# Fitting a Minibinder to the Flagellar Chaperone FliS

A single tryptophan, the only one in its sequence, sits in a helix of FliS, a flagellar secretion chaperone from Pseudomonadota. This protein is the target for an 80-residue minibinder.

Target sequence: MNGLQAYQRVNTQTSIVDADPHKLIQLLYDGALERINMAKARMQAKDFEGKGRLISKTMEIVGGLRSFLDFEKGGELAERLETLYDYMERTLFEANRYNDAAKLDEVARLLRQIKEGWDGIRGEVLSGQQAAV

Starting binder: VSDDRESIAELRREFDESDDPEVSREFIERAKEAAQEAAERHGIPPLLYWAASSPRFIRLIQRVASGLDPRRRRRRRRAA

This is the structural model for those sequences.
Amino acid sequence: MNGLQAYQRVNTQTSIVDADPHKLIQLLYDGALERINMAKARMQAKDFEGKGRLISKTMEIVGGLRSFLDFEKGGELAERLETLYDYMERTLFEANRYNDAAKLDEVARLLRQIKEGWDGIRGEVLSGQQAAV
Amino acid sequence: VSDDRESIAELRREFDESDDPEVSREFIERAKEAAQEAAERHGIPPLLYWAASSPRFIRLIQRVASGLDPRRRRRRRRAA
């Protein structure tokens, strides 16, 4: 029995967020990407207060992703992810300070790339689990 | 907000609807606790252990990090 299926069984009786650490990360990536899109729209509309709220939430999400890192178990991967998340937080700060939509686009591009890879290992895991029967 | 710490799903909804930094912090911390508890309860690997076991994911992250190189970003050819 692997952890993904065990998580799924447990989580049908609790909230979706409790069920599955992989899904939790997917939700954080999606939440950050959605807020970047909304922040760009607010910036275009000159709603700078609304833009700032959305960028601040994005930075909180990225900080949350960063705080999930386990350097003992993740090793070099965790270090590289931390470098990427740190870059994103700094870039979001700059985007907010200077109303720089190109910096928002760059963070979104990085998040989409990482999310694609994160989503991809879910399928790999499921295939391996069934094969290990 | 209805009741404190009632469920992660409720905290997620409040997180989506509120711009209060405290709400965001609570959601993130509760999500971290849930992930850790699930890993401990079921002997399931911590969050990144799964990713660190995937050569494809490792190569992807290395490639994404390489994209931060200014020389490489300048050399990327695009139809403008």

All structures are computed, as is every verdict on whether binding rises, falls or holds; nothing is measured. The starting binder cannot be placed on FliS with any certainty. Each trial makes one or two substitutions in the running best, which at first is the starting binder.

## Arginine 56 to histidine and glutamine 62 to tryptophan

True or false: changing arginine 56 to histidine and glutamine 62 to tryptophan makes the binder hold FliS less tightly.

True, it is predicted to bind less tightly, and the starting binder stays. Both substitutions put rings on the binder's fourth helix, and one removes a positive charge. Neither design has a dependable placement, so contacts cannot explain the drop.

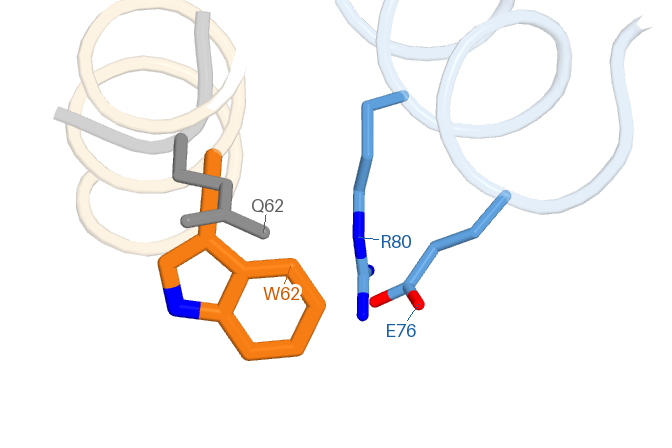
Glutamine 62 to tryptophan near the target's Glu76 and Arg80, with the old side chain gray, the new one orange and target residues blue. Dashes in these pictures mark polar contacts in a single prediction; the text counts only contacts that most of the models share.

## Phenylalanine 57 to lysine

Does the phenylalanine 57 to lysine variant bind more or less avidly than the running best?

Less avidly, by prediction, so it is set aside. A flexible, charged side chain replaces an aromatic ring on the fourth helix. Losing nonpolar surface may be the cost, but the binder's position is uncertain both before and after.

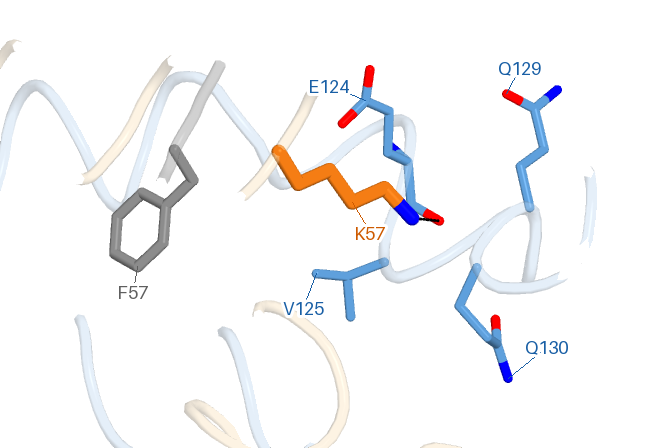
Phenylalanine 57 to lysine, with the old binder laid onto the new pose, near the target's Glu124, Val125, Gln129 and Gln130.

## Tyrosine 49 to glutamate

Could changing tyrosine 49 to glutamate weaken the interaction?

Unlikely; it is predicted to strengthen it, and this variant becomes the running best. The binder now settles into a credible position, with Glu49 on its third helix resting against the target's Lys73. A negative side chain plausibly suits that positive neighbor, although the modelled contact is simple packing rather than a salt bridge.

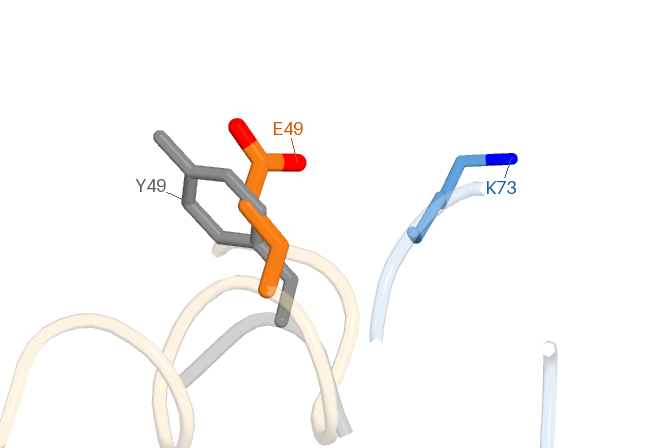
Tyrosine 49 to glutamate beside the target's Lys73.

## Alanine 9 to arginine

Can I order alanine 9 to arginine without worrying about losing binding?

Yes, predicted binding holds about steady, though the substitution is not carried forward. Ala9, on the binder's first helix, only grazes the target's Asp18. Arginine might seem a natural partner for that acid, but it finds no lasting contact with FliS.

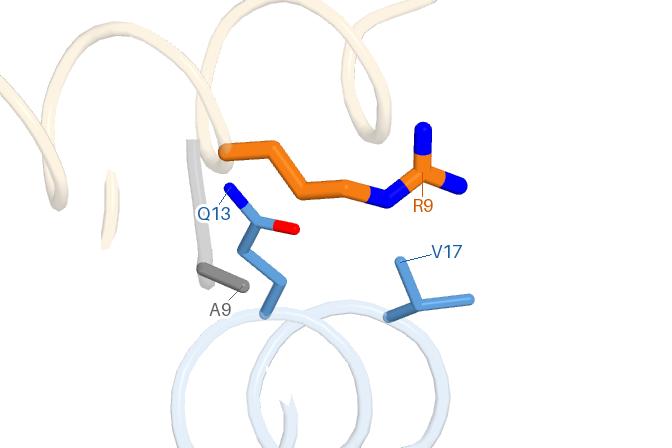
Alanine 9 to arginine, with the old binder laid onto the new pose, near the target's Gln13 and Val17.

## Isoleucine 61 to glutamine

What does changing the binder's isoleucine 61 to glutamine do to binding?

It weakens predicted binding sharply and is rejected. From the fourth helix, the isoleucine nestles against the target's Leu77, Arg80, Leu81 and Ile114. With glutamine, the binder no longer has a reliable placement. A polar amide probably pays to shed its water on this largely greasy patch and finds few hydrogen bonds in return.

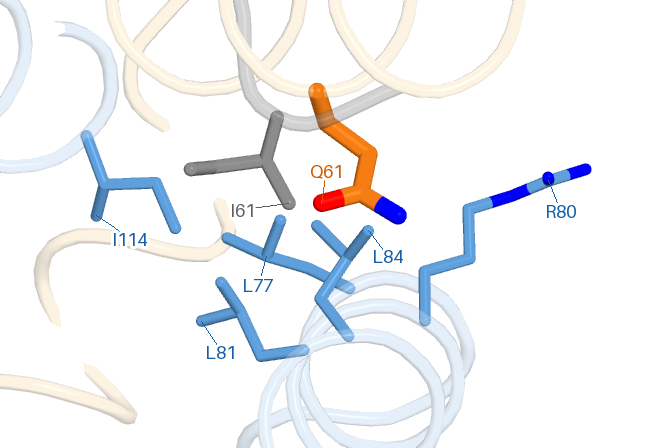
Isoleucine 61 to glutamine among the target's Leu77, Arg80, Leu81, Leu84 and Ile114.

## Isoleucine 44 to leucine and alanine 65 to serine

Is the variant with isoleucine 44 to leucine and alanine 65 to serine worth pursuing?

Yes, it is predicted to bind better and becomes the running best. In a binder loop, Leu44 reaches the target's Gln129, where isoleucine has no consistent partner. On the fourth helix, Ser65 lies against the target's Leu84 just as alanine does. The binder's Ile28 loses touch with the target's Leu28. The new loop contact may help, but neither substitution can be credited alone.

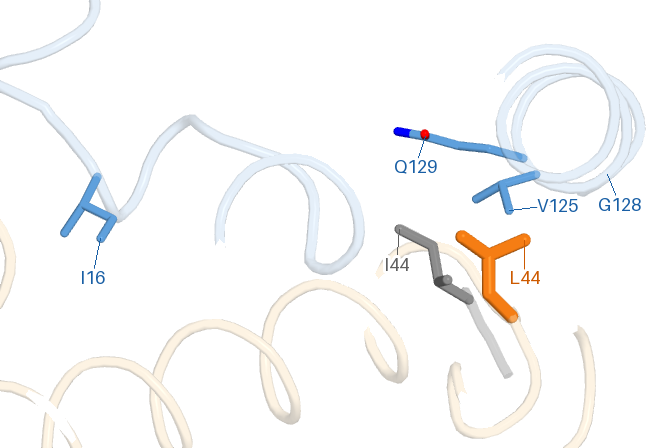
Isoleucine 44 to leucine near the target's Ile16, Val125, Gly128 and Gln129.

## Proline 21 to histidine and isoleucine 28 to histidine

True or false: changing proline 21 and isoleucine 28 both to histidine loosens binding.

True, predicted binding falls, and the pair is dropped. Both lie on the binder's second helix. Pro21 only brushes the target's Glu60, whereas His21 hydrogen-bonds to it. His28 keeps isoleucine's contact with the target's Gly64 and also leans on Glu60, bonding to its backbone. Meanwhile, the binder's Leu68 parts from the target's Leu110. The added hydrogen bonds may not repay the cost of burying polar rings.

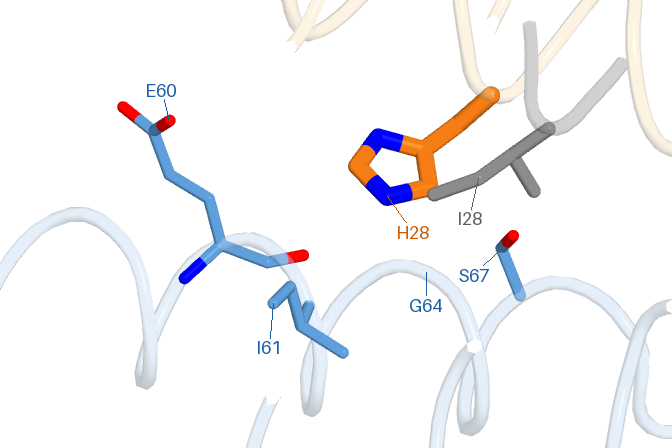
Isoleucine 28 to histidine near the target's Glu60, Ile61, Gly64 and Ser67.

## Glutamate 49 to tyrosine and serine 65 to alanine

Does changing glutamate 49 to tyrosine and serine 65 to alanine give more or less avid binding?

Less avid binding is predicted, so Glu49 and Ser65 stay. Locally, little changes: either residue at 49 skims the target's Lys73, and either at 65 meets Leu84. The whole binder shifts, however. Its Arg12 gains a salt bridge to the target's Glu34 and its Phe15 meets Arg35, while its Leu48 leaves Gly74. The result agrees with the earlier preference for glutamate, without isolating it.

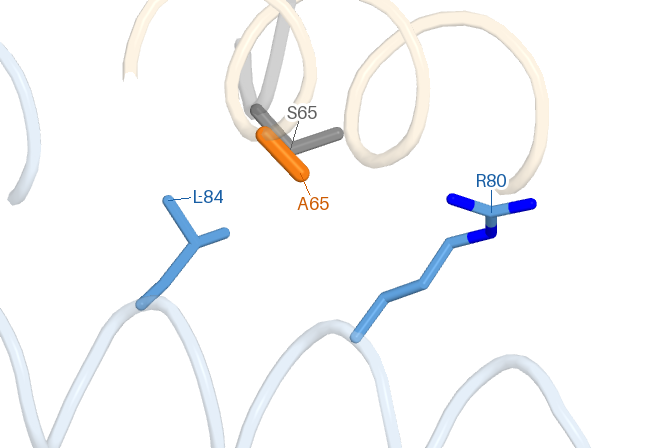
Serine 65 to alanine beside the target's Arg80 and Leu84.

## Leucine 68 to valine

Could changing leucine 68 to valine weaken the interaction?

Unlikely; predicted binding stays similar, and the running best keeps leucine. On the fourth helix, Leu68 touches the target's Leu84, Tyr87 and Leu110. The shorter valine retains the last two, and the binder's Ser24 picks up the target's Lys57. Either nonpolar side chain seems adequate here.

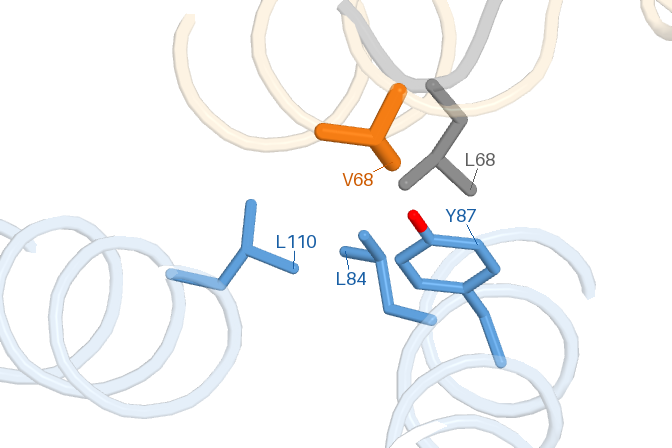
Leucine 68 to valine near the target's Leu84, Tyr87 and Leu110.

## Alanine 51 to glycine and glycine 67 to glutamate

Can I order alanine 51 to glycine with glycine 67 to glutamate without risking binding?

Yes, predicted binding improves greatly, making this the running best. Ala51, on the third helix, presses on the target's Trp118, whereas glycine only lightly touches Leu77, Trp118 and Ile121. On the fourth helix, Glu67 just reaches the target's Gln113, where glycine has no regular contact.

Elsewhere, the binder's Ile28, Ala35 and Ala39 gain the target's Phe68, Asp20 and Pro21, respectively. The binder's Leu47 gives up His22 and Trp118, and its Leu48 gives up Leu69. Removing a methyl group may let the helices reseat, and glutamate may steady its helix, but their shares cannot be separated.

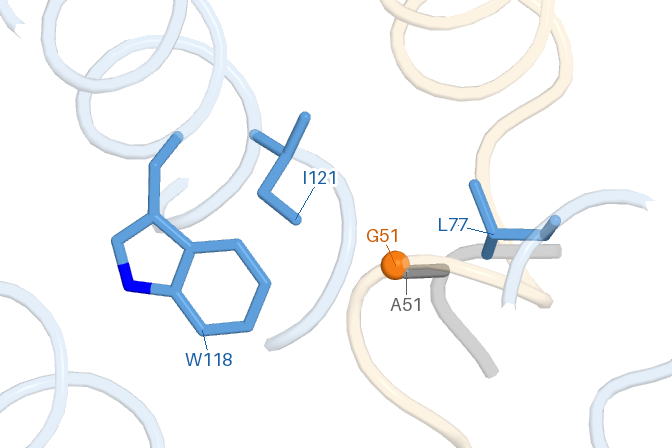
Alanine 51 to glycine near the target's Leu77, Trp118 and Ile121.

## Lysine 32 to leucine

What does changing lysine 32 to leucine do to binding?

Predicted binding drops steeply, so lysine stays. On the second helix, Lys32 lies against the target's Phe68. Leucine keeps that contact and adds the target's Leu28 and Gly64. Other contacts appear nearby, but the binder's Ile28 loses Phe68, its Ala35 loses Asp20, and its Gly43 loses a backbone hydrogen bond to Gln129. Leucine may draw the helix into a poorer fit.

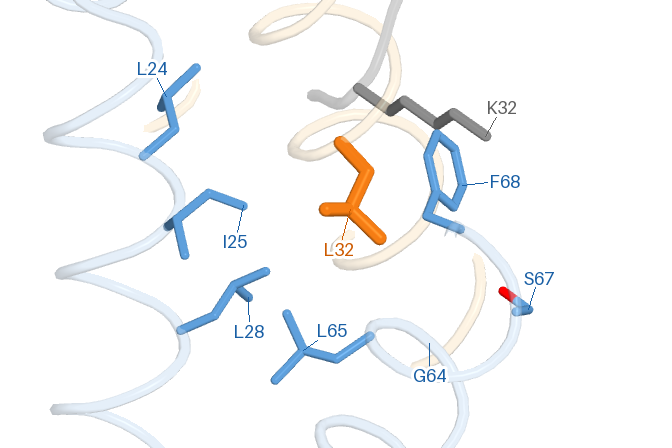
Lysine 32 to leucine near the target's Leu24, Leu28, Gly64 and Phe68.

## Alanine 34 to serine and serine 54 to methionine

Is the variant with alanine 34 to serine and serine 54 to methionine worth pursuing?

No, it is predicted to bind far worse and is discarded. On the second helix, position 34 trades a faint touch on the target's Ala19 for equally faint ones on Val17 and Asp18. In a loop, Met54 keeps serine's contact with the target's Ile121 and adds Glu124. The binder's Leu48 gains partners, but its Ala35 leaves Asp20, and its Gly43 and Pro45 both release Gln129. Methionine's bulk could be responsible, though it is not tested alone.

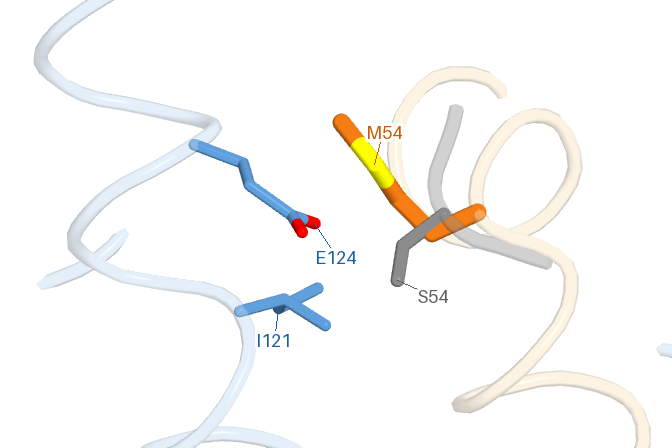
Serine 54 to methionine beside the target's Ile121 and Glu124.

## Glutamate 33 to arginine

True or false: the glutamate 33 to arginine variant binds less tightly than the running best.

True, predicted binding is much weaker, and glutamate stays. Neither side chain at this second-helix position holds on to FliS, so direct contacts do not explain the result. The binder's Leu47 regains the target's Trp118, but the links from Ala35 to the target's Asp20 and from Gly43 and Pro45 to its Gln129 vanish. Reversing the charge may disturb the binder's own structure.

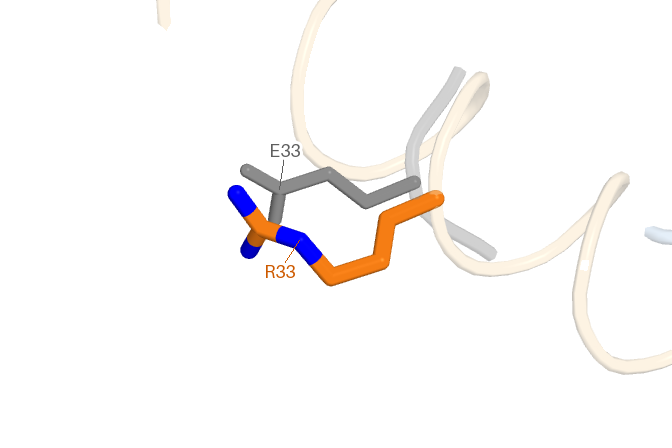
Glutamate 33 to arginine, with no target residue close enough to be drawn.

## Leucine 47 to proline and glutamate 67 to glycine

Does changing leucine 47 to proline and glutamate 67 to glycine give more or less avid binding?

Far less avid binding is predicted, and neither is kept. On the third helix, Leu47 touches the target's Pro21, Ile25 and Phe68; proline loses Phe68. Gly67 gives up the light contact with the target's Gln113. The binder shifts, bringing its Asp16 close to the target's like-charged Glu34 and pulling its Ala35, Ala39 and Gly43 off their partners. Proline and glycine both tend to destabilize helices, so either could contribute.

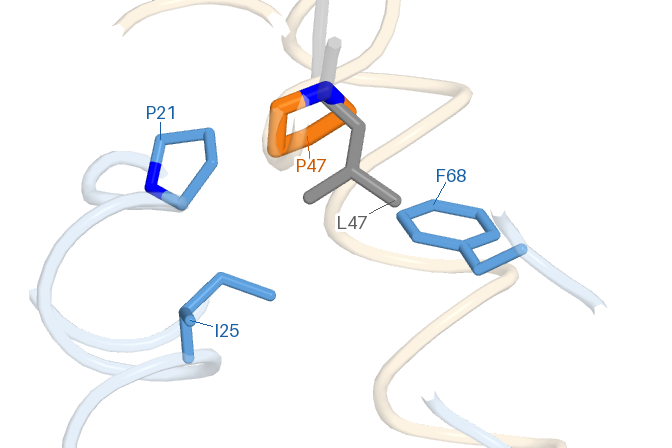
Leucine 47 to proline near the target's Pro21, Ile25 and Phe68.

## Leucine 44 to tyrosine and proline 45 to threonine

Could changing leucine 44 to tyrosine and proline 45 to threonine weaken the interaction?

Yes, it is predicted to weaken it severely, so the running best stands. In this binder loop, Leu44 now rests on the target's Asp20, while tyrosine meets Pro21 instead. Pro45 fits against the target's Val125 and Gln129; threonine holds neither. Despite some new contacts, the binder's Ile28, Ala35 and Ala39 lose theirs with Phe68, Asp20 and Pro21. The loop may depend on proline's rigidity, or have no room for tyrosine.

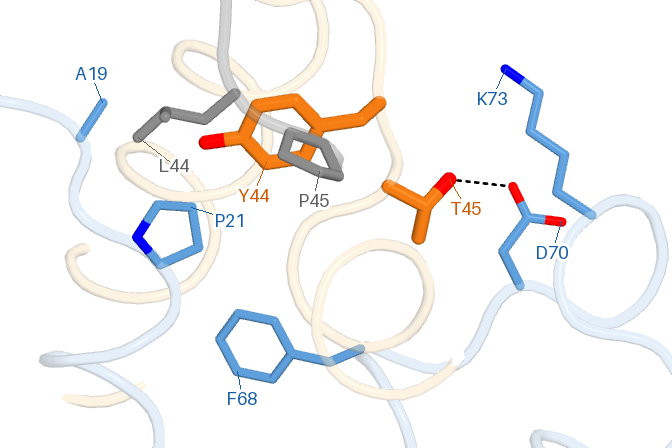
Leucine 44 to tyrosine and proline 45 to threonine, with the old binder laid onto the new pose, near the target's Ala19, Pro21, Phe68, Asp70 and Lys73.

## Glycine 43 to histidine and proline 45 to leucine

Can I order glycine 43 to histidine with proline 45 to leucine without risking binding?

No, predicted binding falls a long way, and the pair is rejected. Gly43's backbone bond to the target's Gln129 disappears, as does Pro45's fit against Val125 and Gln129. Neither replacement finds a stable partner. The binder's Lys32 and Leu48 gain contacts, but its Ala35, Phe57 and Ser66 lose the target's Asp20, Ile114 and Arg80, respectively. Glycine and proline probably shape a turn that these replacements cannot reproduce.

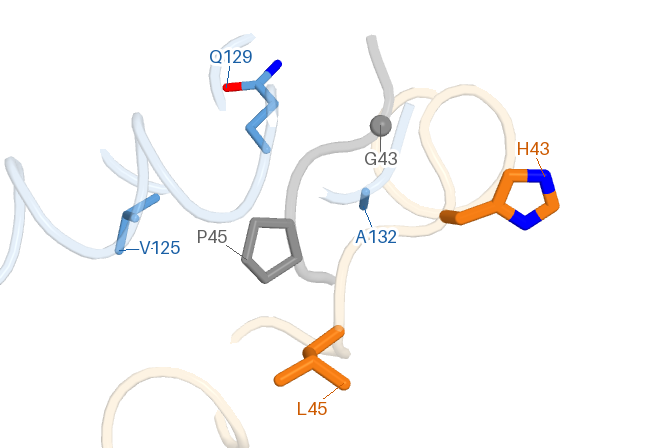
Glycine 43 to histidine and proline 45 to leucine near the target's Val125, Gln129 and Ala132.

## The overall best design

The best design carries five substitutions: isoleucine 44 to leucine, tyrosine 49 to glutamate, alanine 51 to glycine, alanine 65 to serine and glycine 67 to glutamate. It is predicted to bind far better than the starting binder, with a well-defined modelled interface.

Final binder: VSDDRESIAELRREFDESDDPEVSREFIERAKEAAQEAAERHGLPPLLEWGASSPRFIRLIQRVSSELDPRRRRRRRRAA

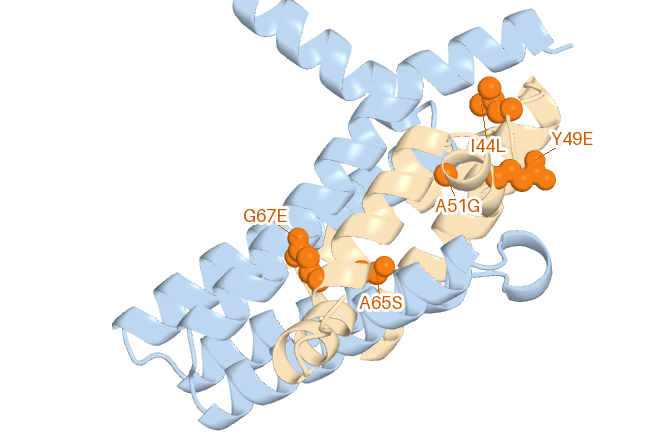
The whole final complex, with the target pale blue, the binder pale orange and side chains that differ from the start as orange spheres.

## What FliS wants from a binder

The predictions favor a nonpolar core. The binder's Ile61 and Phe57 cover the target's patch around Leu77 and Ile114, its Trp50 meets Trp118, and its Leu47 meets Pro21, Ile25 and Phe68. Binder position 68 accepts leucine or valine beside the target's Tyr87. On the second helix, Ile28 and Lys32 share the target's Phe68, while the small Ala35 and Ala39 sit against Pro21.

Polar contacts surround that core in the model, mostly untested by substitution. The binder's Asp16 and Asp19 form salt bridges with the target's Arg35 and Arg53, its Ser24 bonds to Glu60, and its Ser65 and Ser66 bond to Arg80.

The predictions also favor glutamate at binder positions 33 and 49, Gly51 together with Glu67, and an intact Gly43, Leu44, Pro45 loop beside the target's Gln129. They argue against glutamine at 61, lysine at 57, leucine at 32 and arginine at 33. Avoid judging a substitution by its new contacts alone, since several variants gain them locally yet are predicted to bind worse.